Side-chain swaps in a nanobody against an outer membrane beta-barrel protein

The target was an outer membrane protein beta-barrel domain-containing protein from Gammaproteobacteria, and the sequence used may represent just one domain.

Target sequence: MKKLLLISLLSVPAFASSNIANNFSYIGIGFQSAKYSSEALSPYFNDKYSNDKKKTLGGLYIDVNANLVDKVFFDGYADFATRISSDVDTWKAGLGYAFYSTPTLSVPASCGWVNYHAERDSRSYSEGAGYCKVGVKTQIANHWLLDATYQHEFLDESKDTLGIKNVFQFGRVFGLVAGFKYAERIESEITYQLGMQFSFH

Starting nanobody (VHH) sequence: QGQLVESGGGLVQPGGSLRLSCADAGDIFALYIMAWYRQAPGKERELVARIGVLGRTYYADFVKGRFTISRDNAKSTLYLQMNSLKPEDTAMYYCARRFAFDPDNYYWGQGTRVTVSA

The two are predicted to dock like this:
């Protein structure tokens, strides 16, 4: 039977994907600052807790999303945080679906795999787990796209993240990114991101 | 600067139950990380349980499933249900709050006393 066969599926994706492609096909890079409250780093480094007032790791992030077909998209992300002799690296890859899409609003959800690797001196930590993420992408003004998300990572000590990303757009390709994440695991983790985003159509 | 008011402490027999409450007169309760701490005479204050803005809970090892922390954002109130109480649970219990975006600055209540004895 002709599932593919009604080429109408191709027509519908092309019509719908013009809005989705603008919001789901991009490469972003930037700087980040991750701030960990007292005991928040213990899952990564097995550190003693009370000696430090705050722990801040600086680094880079990469954010890659691609509309694959119709409302289906690839969700990719990595960041690399470091301070002195400590490193925390994360990557994520998954697939998602845009359940509700208009020219100015979309409600995406995605699931995939997240992997952590952290090193301090000669000790190391690695953990991989599933994740699921839901969110809202909205064009709240002509040059301002807001992307708000909630993510759950199914680690041994699971992690919940609330994220807000602002994209300030200069034409159809280039954007400046200001992002914020609040996460709860053992303790709280706060990440600020500043960078650039390049959309492809 | 809001005031935290604990209540629900008292004298109880071993194996009994108590429910502590902490009312927050502050503004933005939903954005607070809330916790219960306790301090026995001559000992340092220690964490009993914590509940975050996103609802994640953490319990100290000595709790062992006997206590449950919860929050009611509509009533701006934090709770601690304490079951199967033991004499070693005797302490002053403190409510604490931290703003989610400034999580190292604690605000404390005056405390409520819990005494567990026959």
């Amino acid at each position: 039977m002709k599932k593919l066969l009604l080429i109408s599926l191709l027509s519908v994706p092309a019509f719908a994907s013009s809005n989705i492609a603008n919001n789901f096909s991009y490469i972003g890079i930037g700087f980040q600052s991750a701030k960990y409250s007292s005991e928040a780093l213990s899952p990564y480094f097995n550190d003693k807790y009370s000696n430090d007032k705050k722990k801040t790791l600086g680094g880079l992030y990469i954010d890659v999303n691609a509309n694959l077909v119709d409302k289906v998209f690839f969700d990719g992300y990595a960041d690399f945080a470091t301070r002195i002799s400590s490193d925390v690296d994360t990557w994520k890859a998954g697939l998602g679906y845009a359940f509700y899409s208009t020219p100015t609003l979309s409600v995406p959800a995605s699931c995939g795999w997240v992997n952590y690797h952290a090193e301090r001196d000669s000790r190391s930590y690695s953990e991989g787990a599933g994740y699921c993420k839901v969110g809202v992408k909205t064009q709240i003004a002509n040059h301002w796209l807001l992307d708000a998300t909630y993510q759950h990572e199914f680690l041994d000590e699971s992690k919940d993240t609330l994220g807000i990303k602002n994209v300030f757009q200069f034409g159809r390709v280039f954007g400046l990114v200001a992002g914020f994440k609040y996460a709860e695991r053992i303790e709280s983790e706060i990440t600020y991101q500043l960078g650039m985003q390049f959309s492809f159509h | 600067q809001g005031q935290l008011v604990e209540s629900g402490g008292g004298l109880v027999q071993p194996g009994g139950s108590l429910r502590l409450s902490c009312a927050d007169a502050g503004d933005i309760f939903a954005l607070y990380i809330m916790a219960w701490y306790r301090q026995a005479p001559g000992k340092e204050r220690e964490l009993v349980a914590r509940i975050g803005v996103l609802g994640r809970t953490y319990y100290a090892d000595f709790v062992k499933g006997r206590f449950t922390i919860s929050r009611d954002n509509a009533k701006s109130t934090l709770y601690l249900q304490m079951n199967s109480l033991k004499p070693e649970d005797t302490a002053m219990y403190y409510c604490a709050r931290r703003f989610a975006f400034d999580p190292d600055n604690y605000y404390w209540g005056q405390g409520t006393r819990v005494t567990v004895s026959a």

The site spanned several strands and adjoining loops. There the target offered acidic side chains, including E157, D160, E184 and E187, beside the hydrophobic or aromatic L162, F180, Y182 and I190. The starting nanobody met this surface with its CDR2 and CDR3 loops. Residues are numbered sequentially along each chain, without an antibody numbering scheme.

All structures here were predicted, and every change in binding was a model's judgment of them rather than a measurement. Each trial was built on the best design so far and compared with it, and swaps were carried forward only if they improved on it.

Trial 1. The swap R98P replaced a CDR3 arginine that formed a salt bridge with target E187. Predicted binding was far weaker, and the model could not place the nanobody reliably. Proline has no charge and restricts the backbone, so either the lost ion pair or a distorted loop could have been responsible.

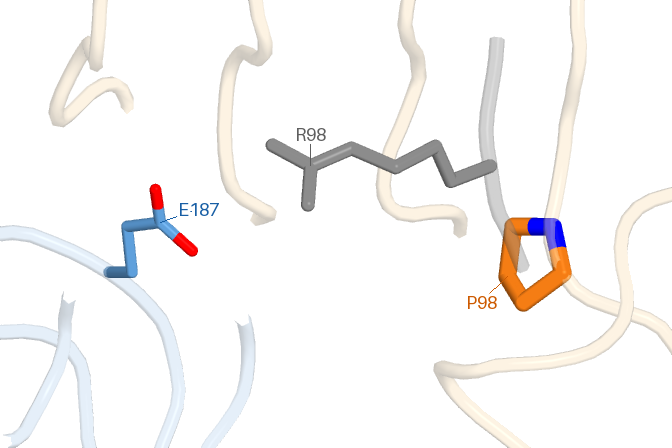
R98P near target E187, with the old side chain in gray, the new one in orange and the target residue in blue. These views use one predicted model apiece and draw its polar contacts as dashes; the text follows the consensus of the predictions, so the two can differ.

Trial 2. In CDR2, R56L removed an arginine that made salt bridges with target E157 and D160, hydrogen-bonded to S158 and lay against E184. The swap was predicted to impair binding severely. No dependable complex emerged, plausibly because leucine offered these polar neighbors neither charge nor side-chain hydrogen bonds.

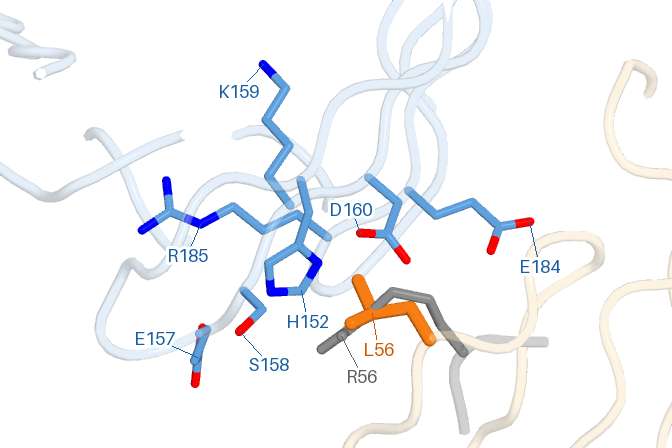
R56L among target residues including E157, S158, D160 and E184.

Trial 3. R56T gave up the same arginine and its two salt bridges for a small hydroxyl-bearing side chain. Predicted binding was about the same, so the swap was not kept. The threonine hydrogen-bonded to target D160 and E184 and rested against E184 and R185. Elsewhere, binder K64 paired with target E157 and binder F101 reached target Y182, while binder P103 lost target I190. Hydrogen bonding at position 56 could apparently stand in for positive charge.

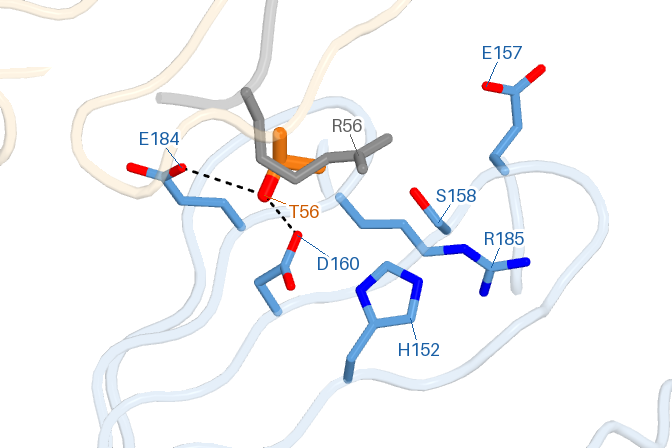
R56T with nearby target residues, including D160, E184 and R185.

Trial 4. V53Y enlarged a CDR2 valine that sat against target Y182 and made a backbone hydrogen bond to E184. By the model, the variant was much less likely to bind. Its placement was uncertain, but a bulky ring may have crowded a spot where the binder's backbone had to approach closely.

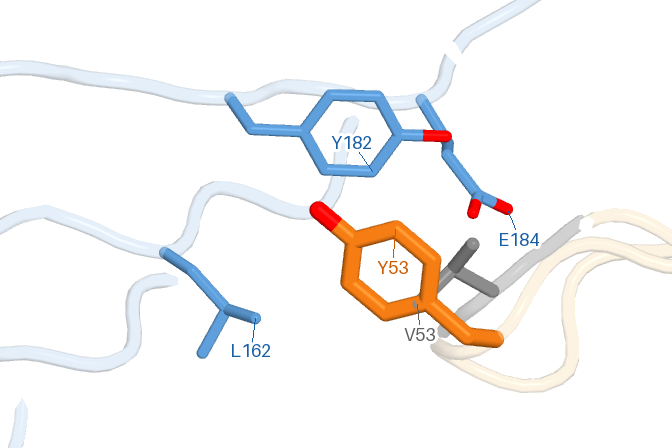
V53Y beside target L162, Y182 and E184.

Trial 5. V53R/F101L changed that valine along with a CDR3 phenylalanine that contacted target F180. The pair was expected to reduce affinity sharply and gave no trustworthy structure. A long, charged arginine may have fitted poorly beside target Y182, though this trial could not separate the two swaps.

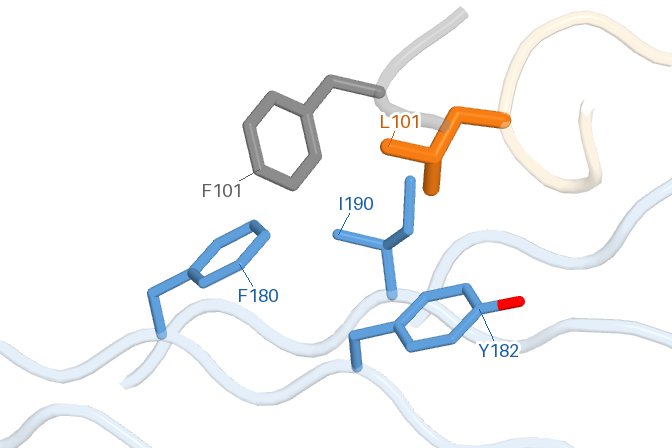
The F101L swap with target F180, Y182 and I190.

Trial 6. L54R replaced a CDR2 leucine nestled among target D160, L162, Y182 and E184, its backbone hydrogen-bonded to E184. Predicted binding became far weaker, with no convincing arrangement of the two proteins. Nearby acids do not guarantee a welcome for arginine, and this position probably depended on compact, nonpolar packing.

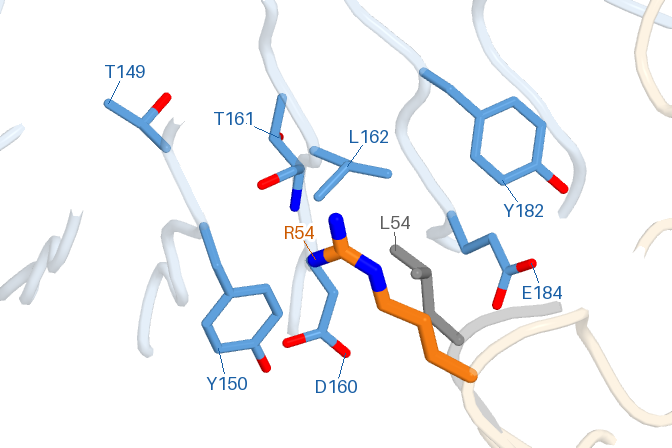
L54R laid onto the earlier design's pose, near target D160, L162, Y182 and E184.

Trial 7. D104Y put an aromatic ring in place of a CDR3 aspartate that only grazed target S37 and S38. Expected affinity was essentially unchanged, and the starting design stayed. The tyrosine leaned on target K54, while binder R56 gained a hydrogen bond to the backbone of target R185 and binder R98 gained one to target S188. Extra contacts did not, by themselves, make a better design.

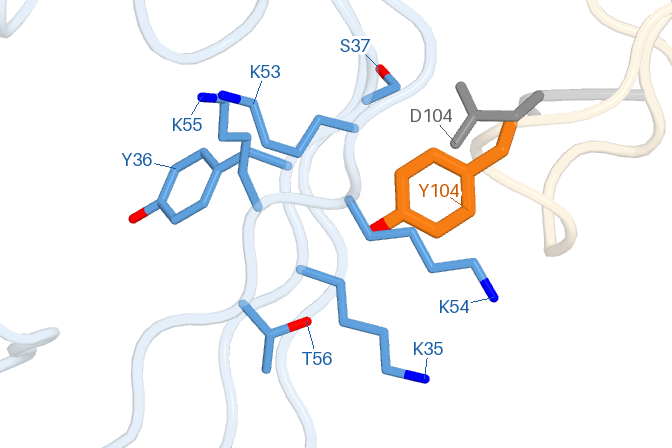
D104Y near target residues including Y36, S37 and K54.

Trial 8. L54I/F101W altered the leucine beside target L162 and Y182 and the phenylalanine on target F180. Together they left predicted binding about level, and neither was retained. Isoleucine preserved the leucine's contacts, whereas tryptophan left F180 and merely brushed target K35, I190 and Y192. Among other shifts, binder I33 met target Y182 and binder P103 traded target I190 for K35, so gains and losses may have balanced.

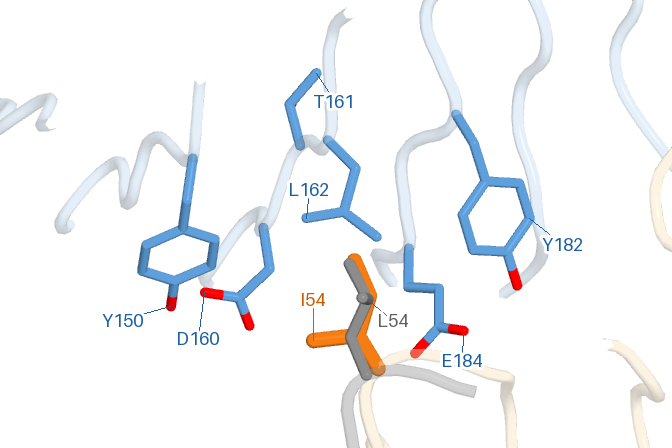
The L54I swap amid target residues including D160, L162, Y182 and E184.

Trial 9. V53K/L54I changed the adjacent CDR2 residues that both touched target Y182 and bonded through their backbones to E184. The combination was predicted to impair binding greatly, and no reliable complex was found. Since isoleucine had kept its contacts in trial 8, suspicion fell more on the lysine.

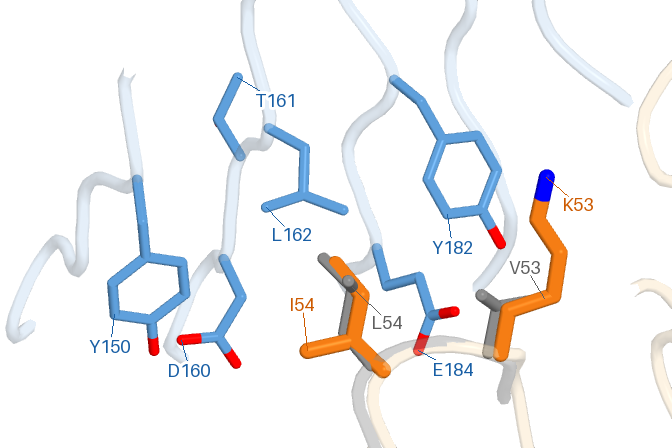
V53K/L54I with target residues including D160, L162, Y182 and E184.

Trial 10. R50M/A100Y replaced a CDR2 arginine, which paired with target E187 and hydrogen-bonded to the I186 backbone, and a CDR3 alanine lying against target Y182. The model judged this variant far less likely to bind and could not settle its position. Methionine would lose the salt bridge and tyrosine might crowd Y182, but neither swap was tested alone.

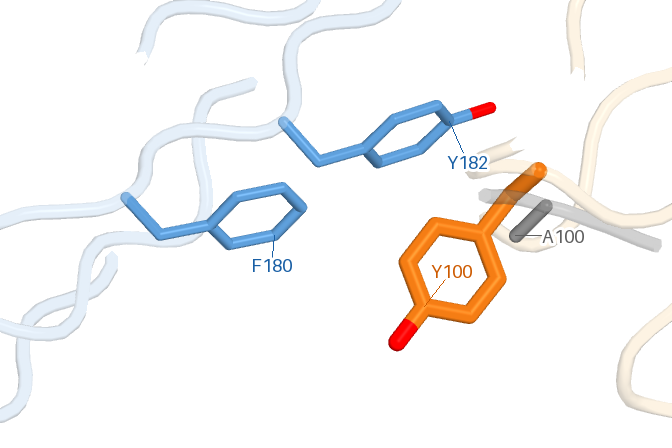
The A100Y swap next to target F180 and Y182.

Trial 11. R56W substituted a large aromatic side chain for the arginine bridging target E157 and D160. A steep loss of affinity was expected, and the bound geometry was unresolved. Taken with leucine and threonine, the result suggested that this acidic patch suited polar partners much better than largely hydrophobic ones.

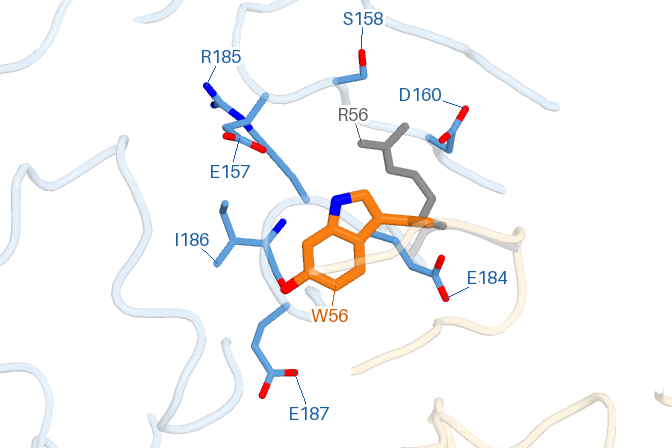
R56W near target residues including E157, D160, E184 and R185.

Trial 12. V53K, now alone, replaced the valine against target Y182. Predicted binding was weaker, again without a dependable structure. Lysine was therefore unfavorable by itself, although the drop was smaller than with V53K/L54I. Every replacement tried here was consistent with a preference for a small, nonpolar side chain.

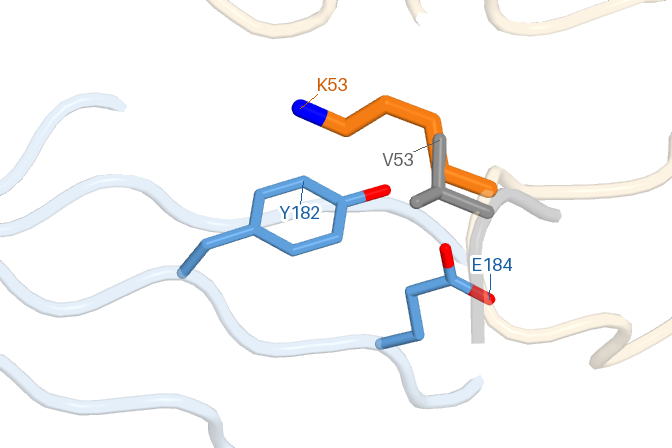
V53K beside target Y182 and E184.

Trial 13. G52N/D104E changed two residues in faint contact with the target, a CDR2 glycine near target E184 and the CDR3 aspartate near target S37 and S38. The swaps were predicted to impair binding severely, leaving no credible placement. Those sparse contacts did not explain the loss. Glycine may have allowed a necessary loop shape, but its role was not isolated.

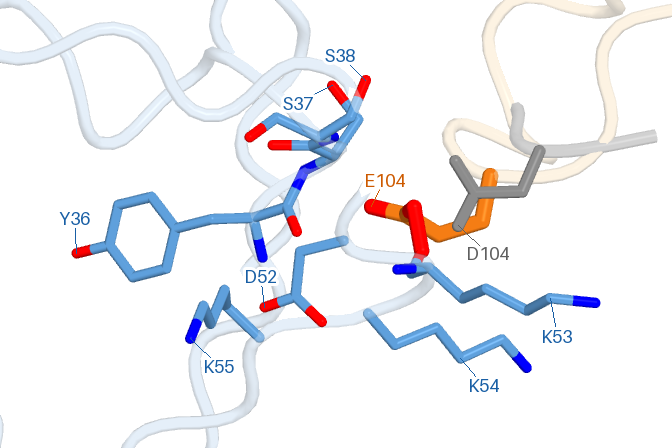
The D104E swap near target residues including S37, S38 and K54.

Trial 14. F101L/P103L put leucines at two CDR3 positions, where phenylalanine had touched target F180 and proline had touched target S37 and I190. Predicted binding was stronger, and this became the best design so far. Binder L101 kept F180 and added I190, while binder L103 extended the proline's contacts to target K35 and Y36. Binder R98 gained a hydrogen bond to target S188, and binder R56 lost one to target S158. The flexible leucines probably fitted this surface more closely, with credit belonging to the pair.

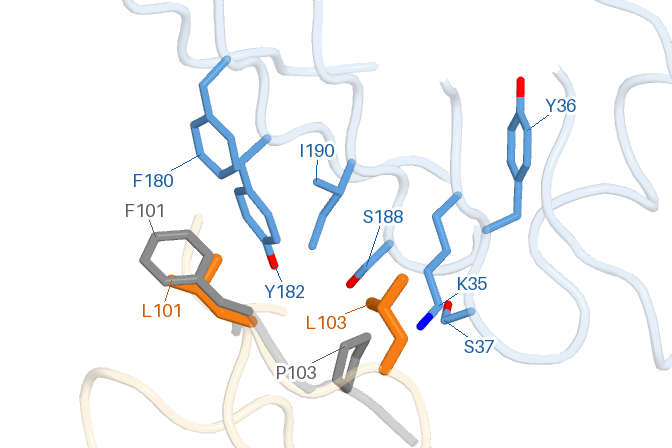
F101L/P103L with target residues including K35, Y36, S37, F180 and I190.

Trial 15. On the design carrying both leucines, G55H added a side chain to a CDR2 glycine that scarcely reached target E184. Predicted binding held about steady, so glycine was retained. Histidine made equally little contact, suggesting that it had room but little to engage.

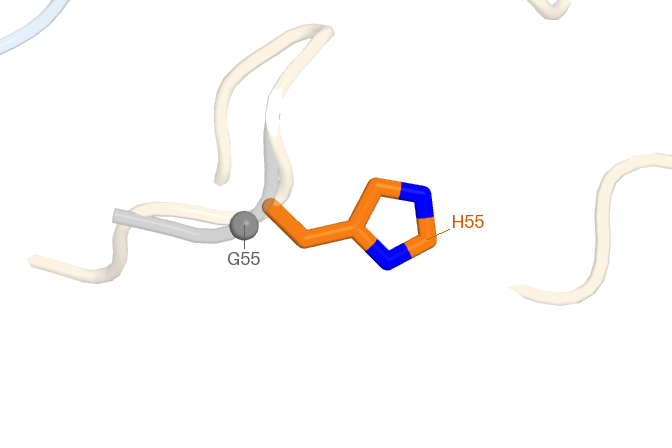
G55H, with no target residue close enough to be drawn.

Trial 16. R56T was tried again, now alongside F101L/P103L. In this background the arginine lay against target S158, D160 and E184, with a salt bridge only to D160. The swap was expected to enhance affinity and was carried forward. Threonine again hydrogen-bonded to D160 and E184, and binder Y58 came against target E157. The arginine may have been contributing less than in trial 3, which would explain why the same swap fared differently.

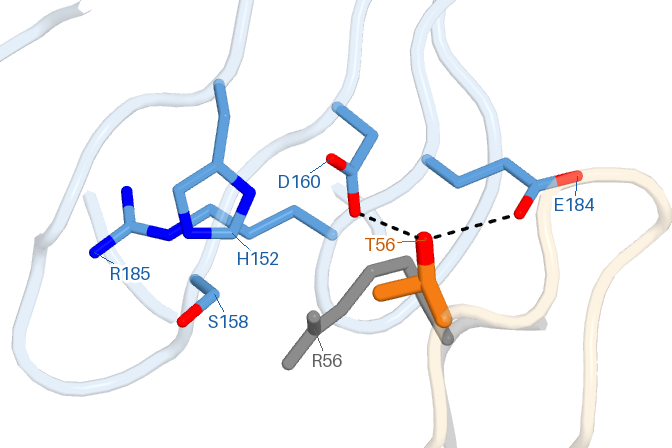
R56T beside target H152, S158, D160, E184 and R185.

Trial 17. I33V shortened a CDR1 isoleucine that lay just within reach of target Y182, E184 and S188. It was predicted to improve binding and was kept. Valine touched those residues just as lightly, but binder R50 gained a salt bridge with target E39, and binder V53 and L101 settled against target Y182, while binder L54 lost target L162. The benefit seemed indirect, perhaps because a smaller residue let the neighboring loops adjust.

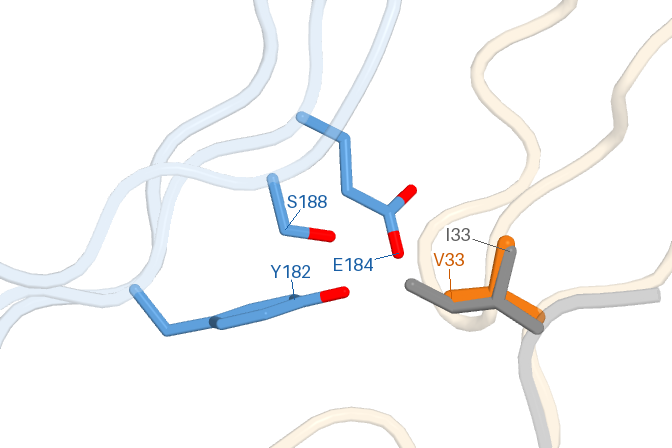
I33V near target Y182, E184 and S188.

The best design overall carried I33V/R56T/F101L/P103L. Its predicted binding was far stronger than that of the starting design, and its interface was modelled with moderate confidence.

Final sequence: QGQLVESGGGLVQPGGSLRLSCADAGDIFALYVMAWYRQAPGKERELVARIGVLGTTYYADFVKGRFTISRDNAKSTLYLQMNSLKPEDTAMYYCARRFALDLDNYYWGQGTRVTVSA

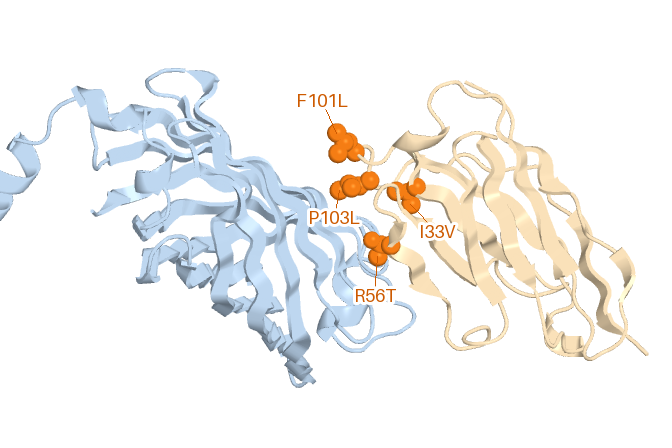
The whole final complex, with the target in pale blue, the binder in pale orange and the side chains that differ from the start as orange spheres.

The predictions favored a binder that met the target's acids with polar groups and its hydrophobic surface with modest aliphatic side chains. Binder R50 and R98 both paired with target E187, with R50 also reaching target E39, and framework K64 paired with target E157. Position 56 suited a polar partner for target D160 and E184, with threonine preferred once the CDR3 leucines were present.

For packing, the model favored a small valine at binder position 53 and leucine, or possibly isoleucine, at 54, both against target Y182 with their backbones bonded to E184. Leucines at 101 and 103 together covered target I190 and the stretch from K35 to S37, and valine was preferred to isoleucine at 33. Histidine at 55 and tyrosine at 104 brought no clear gain. The predictions argued against proline at 98, large hydrophobic residues at 56, bulky or positively charged residues at 53 and arginine at 54, and they counseled caution at 50, 52 and 100, which were changed only in unfavorable pairs.